Reworking a minibinder for a Clostridium perfringens head-tail connector protein

The starting design is a 63-residue minibinder that lays two helices against a mostly helical surface of its target, the head-tail connector protein from Clostridium perfringens.

Target sequence: MKINEVDINYLKQYLIIDEDDDDTLLSIILEAGKAYIENFTGQNFSYLNSKPDITIALLSLCTDLYENREFTVKDNNTNKIVNTILNMHKIDNLG

Starting binder: SKETVKEYIEGFLEIAEFILSLFLEALEEDEDGDDESREELASAFVKVIERLAKKIEELLAKQ

In silico complex, binder last:
Amino acid sequence: MKINEVDINYLKQYLIIDEDDDDTLLSIILEAGKAYIENFTGQNFSYLNSKPDITIALLSLCTDLYENREFTVKDNNTNKIVNTILNMHKIDNLG
Amino acid sequence: SKETVKEYIEGFLEIAEFILSLFLEALEEDEDGDDESREELASAFVKVIERLAKKIEELLAKQ
């Protein structure tokens, strides 16, 4: 699955959300997750869209952003897993 | 409406705070980094915040 295929409807299915109350929040979360990945790695969209582990990182980050509203962030192994994947793709680390 | 704007701003702040924590974690783990590397992380954070602010503007314009 590619990151251009991750939209609000897909994210709701992934998070098992069957109501529309959080659609605005999810839109902001999805934008934040994509923005973080793009700016952390410095990679363009074409590169990121071709990498399945980037899609995993996006979904993991969006899950964590959504759960953070329920105050579970302090021992966040998800942050380390996401950043580990992103460091593997970061331009400075590759070059 | 006033209530919708409040909801968008509150969501922005919560997400921005979480994004800040991700960049601070990356900065702490970058112990071998130089000033340029730290400036790049700071620039990346600002760019994420700018993109979120633009997203909020788009959502408000759709009302």
């Amino acid at each position: 699955m590619k990151i251009n295929e991750v939209d609000i409807n897909y994210l709701k299915q992934y998070l098992i959300i069957d109501e529309d109350d959080d659609d605005t929040l999810l839109s902001i979360i999805l934008e934040a997750g994509k923005a973080y990945i793009e700016n952390f790695t410095g990679q363009n969209f074409s590169y990121l869209n071709s990498k399945p582990d980037i899609t995993i990182a996006l979904l993991s980050l969006c899950t964590d952003l959504y759960e953070n509203r329920e105050f579970t962030v302090k021992d966040n192994n998800t942050n380390k897993i996401v950043n580990t994947i992103l460091n593997m793709h970061k331009i400075d680390n590759l070059g | 409406s006033k209530e919708t704007v409040k909801e968008y701003i509150e969501g922005f702040l919560e997400i921005a705070e979480f994004i800040l924590s991700l960049f601070l974690e990356a900065l702490e783990e970058d112990e071998d980094g130089d000033d340029e590397s730290r400036e790049e992380l700071a620039s990346a954070f600002v760019k994420v915040i700018e993109r979120l602010a633009k997203k909020i503007e788009e959502l408000l314009a759709k009302q």

Along the binder's first helix, Ile15, Phe18, Ile19, Leu22 and Phe23 cover a largely hydrophobic strip that includes target Ile28, Tyr36, Leu61 and Leu65. The second helix brings binder Val48, Arg51 and Leu52 against the target helix that carries Glu31, Ala32, Ala35 and Glu38.

Each step below makes one or more replacements in the template, meaning the best binder so far. All structures and their effects on the interface are computed predictions, not measurements.

The first step changes isoleucine 19 to tryptophan, and predicted affinity falls sharply. In the template, this first-helix isoleucine rests against target Tyr36, whereas the variant cannot be placed reliably on the target. The large indole ring probably needs more room than the site offers.

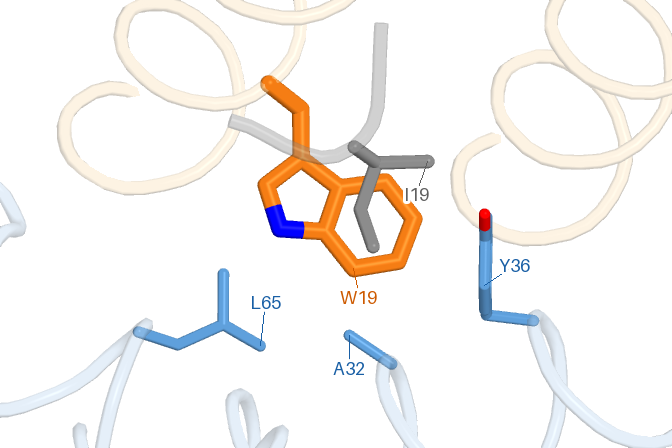
Isoleucine 19 to tryptophan, with the old side chain in gray, the new one in orange, and target Ala32, Tyr36 and Leu65 in blue. Each close-up shows one of several predicted models, with close polar atoms joined by dashes; the discussion ignores those that don't recur across predictions.

Changing leucine 41 to asparagine is predicted to be harmless. The leucine, on the second helix, only grazes target Phe40 and Lys90, and asparagine makes no lasting contact, so there seems to be little to lose. With no gain either, the template stays as it is.

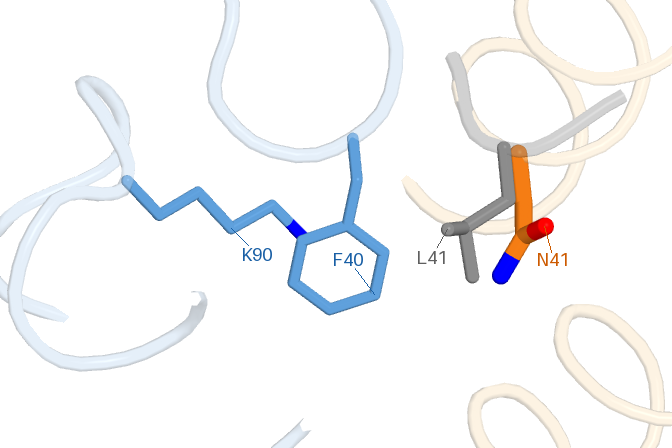
Leucine 41 to asparagine, near target Phe40 and Lys90.

Valine 48 to glutamine brings a large predicted loss. The valine sits against target Ala35 and Asn39, and with glutamine no dependable binding arrangement emerges. A longer side chain with a polar tip is likely hard to accommodate where the helices come so close.

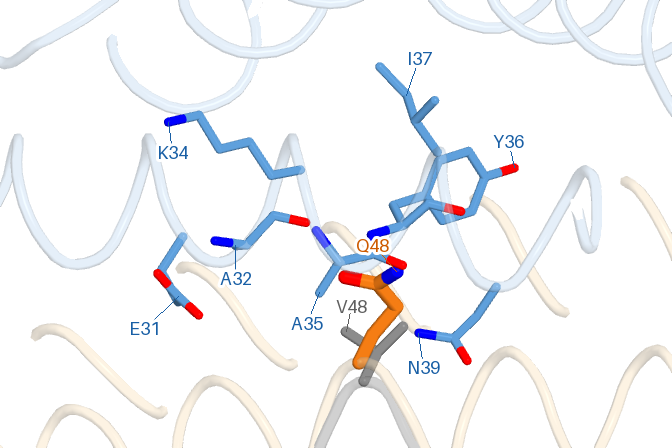
Valine 48 to glutamine, with the variant laid onto the template's pose beside target Ala35, Tyr36 and Asn39.

The next step, leucine 52 to alanine, is predicted to be very harmful. This second-helix leucine touches target Glu31 and Ala32, and without it the binder's placement becomes uncertain. One alanine facing another would plausibly leave a gap that the leucine fills.

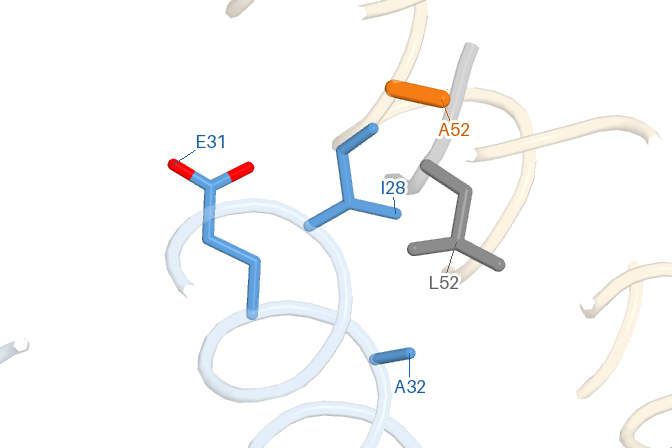
Leucine 52 to alanine, facing target Ile28, Glu31 and Ala32.

Three replacements then come together: isoleucine 15 to valine, arginine 51 to lysine and leucine 59 to arginine. Predicted affinity is far lower. In the template, binder Ile15 meets target Ile28, Ile29 and Leu65, binder Arg51 forms salt bridges with target Glu31 and Glu38, and binder Leu59 leans on target Ile28. The variant has no convincing fit. Shortening the first two side chains or putting a charge on the third could each matter, and this step cannot separate them.

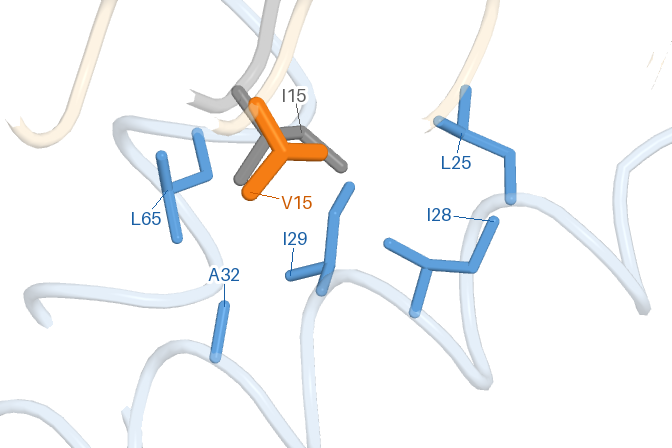
Isoleucine 15 to valine, among target Leu25, Ile28, Ile29, Ala32 and Leu65.

Arginine 51 to methionine is predicted to be harmful. Methionine keeps the arginine's contact with target Ala35 but gives up the salt bridges to target Glu31 and Glu38. It can imitate the flexible hydrocarbon stem of arginine, so the loss likely reflects the missing positive tip.

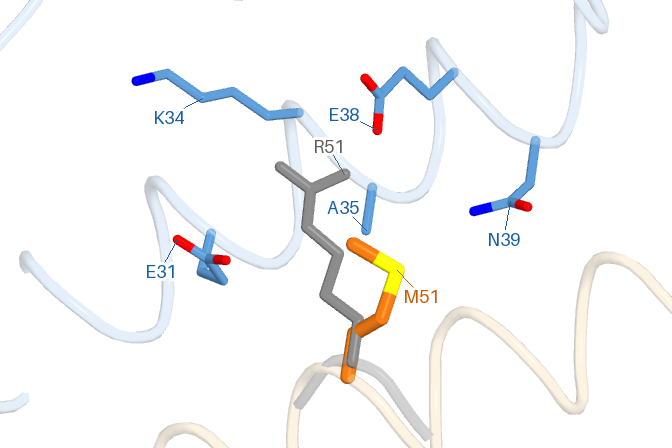
Arginine 51 to methionine, beside target Glu31, Ala35 and Glu38.

A step combining leucine 22 to valine, glutamate 25 to phenylalanine and leucine 52 to proline gives a steep predicted loss. Binder Leu22 normally lies against target Tyr36 and Asn79, while binder Glu25 just brushes target Lys80 and Asn83. The variant's position is too uncertain to read new contacts. Proline tends to break helices, which makes it a suspect, but the other replacements may contribute too.

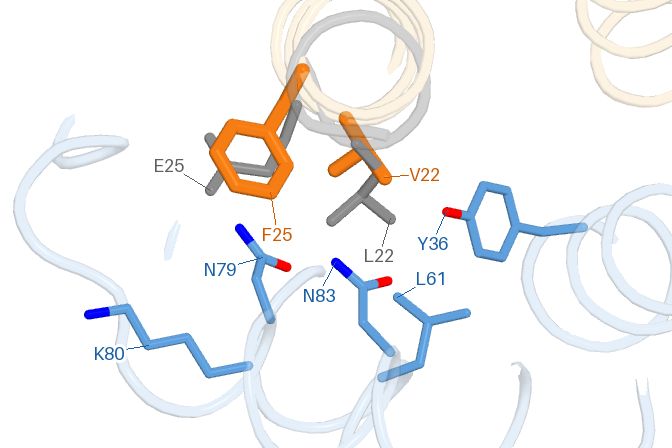
Leucine 22 to valine and glutamate 25 to phenylalanine, near target Tyr36, Asn79, Lys80 and Asn83.

With arginine 51 to isoleucine, predicted affinity drops a long way, and no trustworthy complex results. Like methionine, isoleucine cannot pair with the target's glutamates. It is also shorter and branches next to the backbone, which may explain why it fares worse.

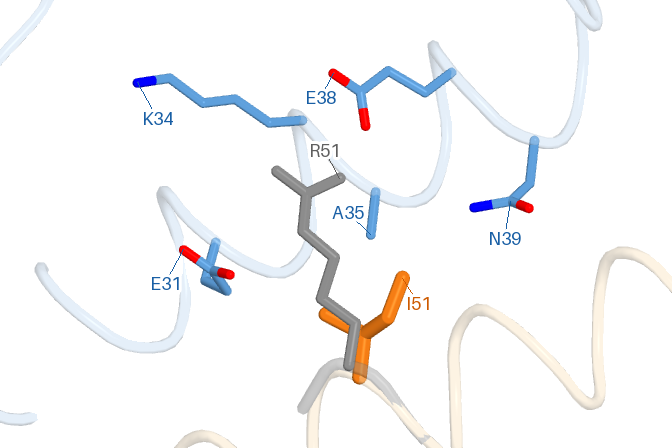
Arginine 51 to isoleucine, with target Glu31, Ala35 and Glu38.

Valine 48 to serine is predicted to be strongly harmful. The binder no longer settles into a clear position, although serine is too small for crowding to be a likely cause. Taken with the glutamine result, this suggests that the spot over target Ala35 needs a nonpolar partner.

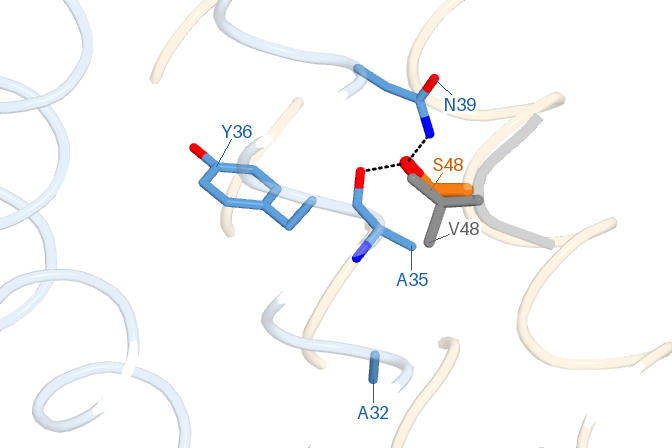
Valine 48 to serine, opposite target Ala32, Ala35, Tyr36 and Asn39.

Lysine 2 to asparagine leaves predicted affinity about the same. The position lies in the loop at the binder's start, and neither side chain holds a contact with the target. The template keeps its lysine.

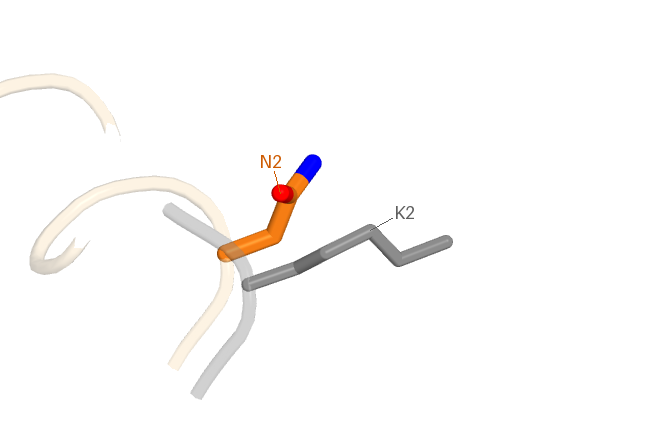
Lysine 2 to asparagine, with no target residue close enough to be drawn.

Turning arginine 51 to glutamate produces a large predicted loss. The variant has no reliable placement, and the likely reason is electrostatic: a negative charge now stands where a positive one bridged target Glu31 and Glu38.

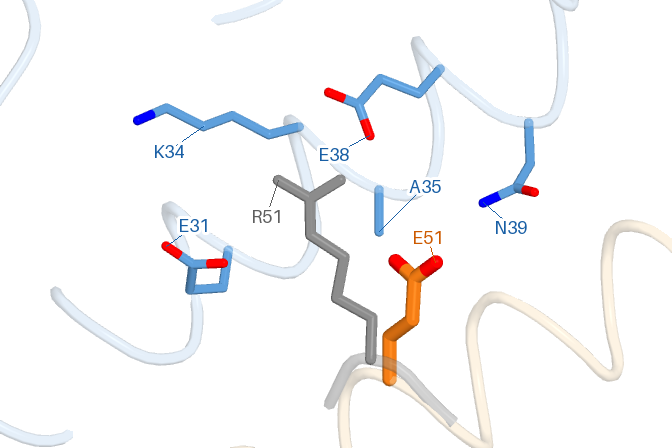
Arginine 51 to glutamate, near target Glu31, Lys34 and Glu38.

Leucine 22 to valine, now on its own, makes predicted affinity much lower. The binder again lacks a well-defined fit, so this replacement is damaging even without the earlier proline. Valine may be too short to reach target Tyr36 and Asn79, and it is less comfortable in a helix than leucine.

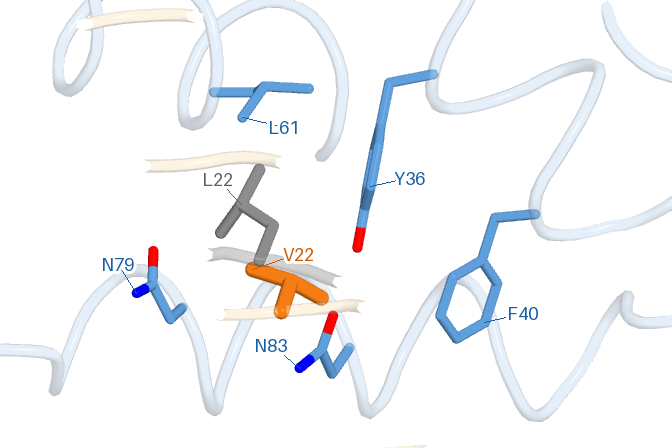
Leucine 22 to valine, among target Tyr36, Phe40, Leu61, Asn79 and Asn83.

Glutamate 40 to leucine is predicted to be neutral. This second-helix glutamate has no regular partner on the target, and leucine only skims target Asp92, a charged residue with little to offer a hydrophobic side chain. The starting design is still the template.

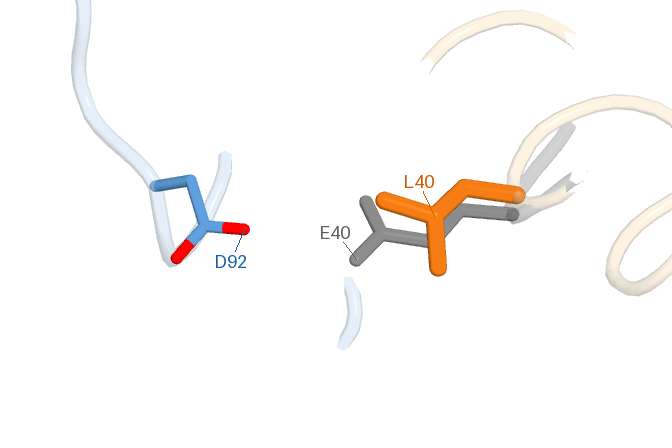
Glutamate 40 to leucine, near target Asp92.

The next step combines leucine 22 to methionine, alanine 26 to glutamine and leucine 52 to isoleucine, and predicted affinity rises. Binder Met22 retains the contacts with target Tyr36 and Asn79 and extends to target Leu61 and Val82, as a long, flexible, nonpolar chain can. Binder Gln26 stays against target Phe40, like the alanine before it, and adds a hydrogen bond to target Asn87. Binder Ile52 still covers target Ala32 but leaves target Glu31. The gain cannot be assigned to any one of them, and all three pass into the new template.

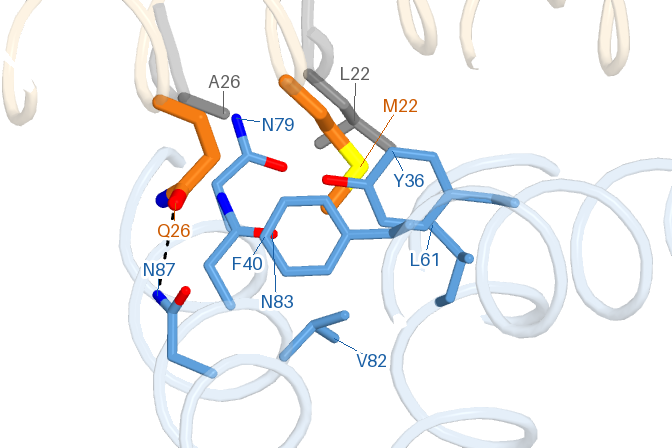
Leucine 22 to methionine and alanine 26 to glutamine, with target Tyr36, Phe40, Leu61, Val82 and Asn87.

Leucine 59 to methionine is predicted to be harmless. Near the end of the second helix, the side chain trades target Ile28 for target Ser27. Elsewhere, binder Ile15 picks up target Leu25, binder Met22 loses target Asn79 and Val82, and binder Gln26 loses its hydrogen bond. These shifts may offset one another or simply matter little. The replacement is not carried forward.

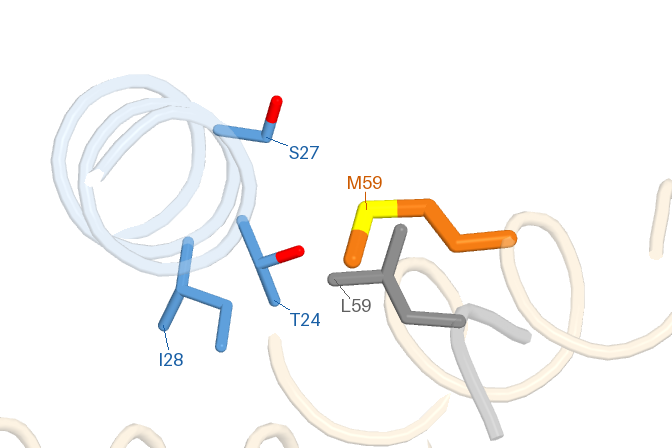
Leucine 59 to methionine, beside target Thr24, Ser27 and Ile28.

Glutamate 3 to phenylalanine yields a predicted gain. The glutamate, in the binder's opening loop, makes no consistent contact, whereas the aromatic ring lies against target Thr24. Binder Tyr8 also reaches target Ile28, and a backbone hydrogen bond links binder Met22 to target Asn83. The ring appears to extend the edge of the interface, and it joins the template.

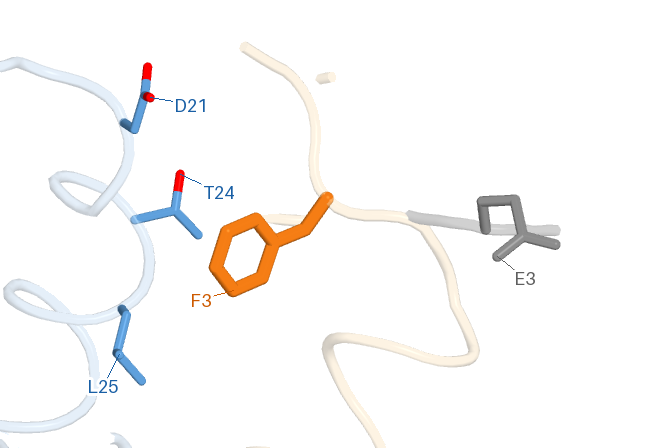
Glutamate 3 to phenylalanine, with the old binder laid onto the new pose near target Asp21, Thr24 and Leu25.

With glycine 11 to isoleucine, predicted affinity is higher. Glycine offers the target no side chain at this point on the first helix, while isoleucine nestles against target Leu25 and Ile28, probably filling unused hydrophobic space. Binder Ser1 also gains hydrogen bonds to the backbone of target Asp21 and, through its own backbone, to target Thr24, and binder Lys55 now meets target Ile28. This variant becomes the template.

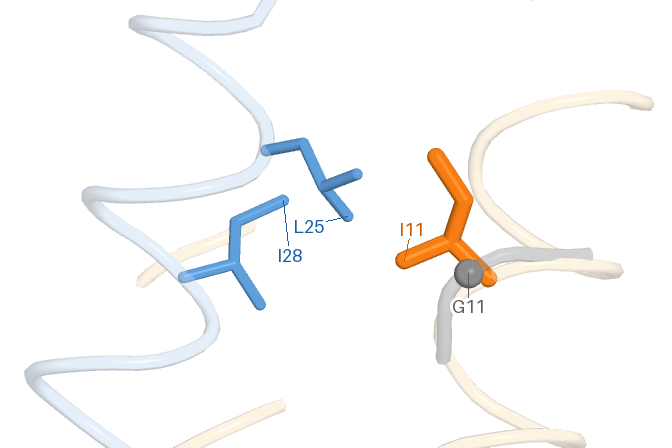
Glycine 11 to isoleucine, facing target Leu25 and Ile28.

Valine 48 to isoleucine results in a predicted loss. Isoleucine keeps target Ala35 and Asn39 and adds target Tyr36, while binder Phe23 gains target Phe40, so the contacts alone do not explain the outcome. The site may be too snug for even one more carbon. Valine stays.

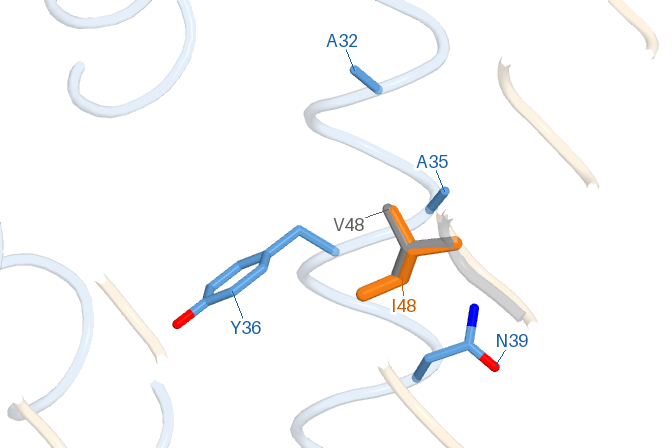
Valine 48 to isoleucine, against target Ala32, Ala35, Tyr36 and Asn39.

Glutamate 29 to aspartate makes little difference to predicted affinity. The shorter side chain gives up a glancing touch between the first helix and target Lys80, and binder Ser1 loses its hydrogen bond to target Asp21. Neither appears essential, and the template is unchanged.

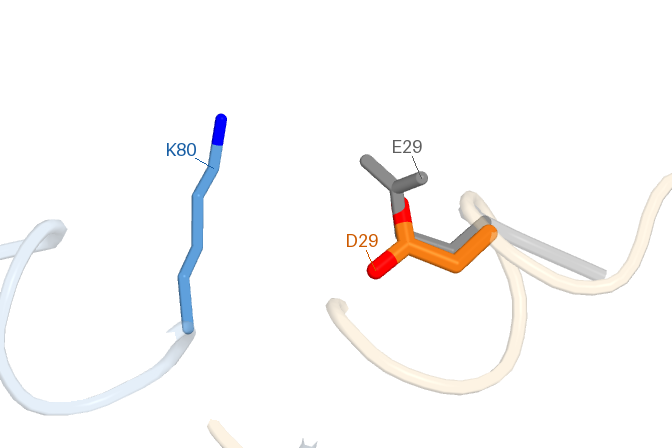
Glutamate 29 to aspartate, near target Lys80.

The best design overall is therefore the template carrying Phe3, Ile11, Met22, Gln26 and Ile52. Its predicted affinity is far higher than that of the starting design, and its interface is modelled with confidence.

Final binder: SKFTVKEYIEIFLEIAEFILSMFLEQLEEDEDGDDESREELASAFVKVIERIAKKIEELLAKQ

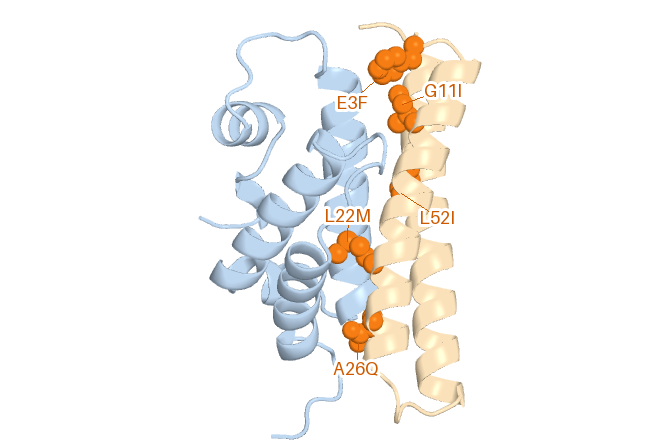
The whole final complex, with the target in pale blue, the binder in pale orange and the side chains that differ from the start as orange spheres.

Against this target, the predictions favor a closely fitted hydrophobic core with a positive charge beside it. On the binder's second helix, that means arginine at 51 to pair with target Glu31 and Glu38, valine at 48 over target Ala35, and a substantial nonpolar side chain, leucine or isoleucine, at 52 over target Ala32. On the first helix, they favor isoleucine over tryptophan at 19, and a side chain with reach at 22, both against target Tyr36. Methionine at 22 and a hydrogen-bonding glutamine at 26 do well, though only tested together with isoleucine at 52. The predicted gains from single replacements come from new nonpolar contact around target Thr24, Leu25 and Ile28, supplied by binder Phe3 and Ile11.

The predictions argue against a neutral or negative residue at binder position 51, a polar or larger one at 48, and trimming 22 to valine or 52 to alanine. The replacements tried at binder positions 2, 29, 40 and 41, and methionine at 59, make little predicted difference.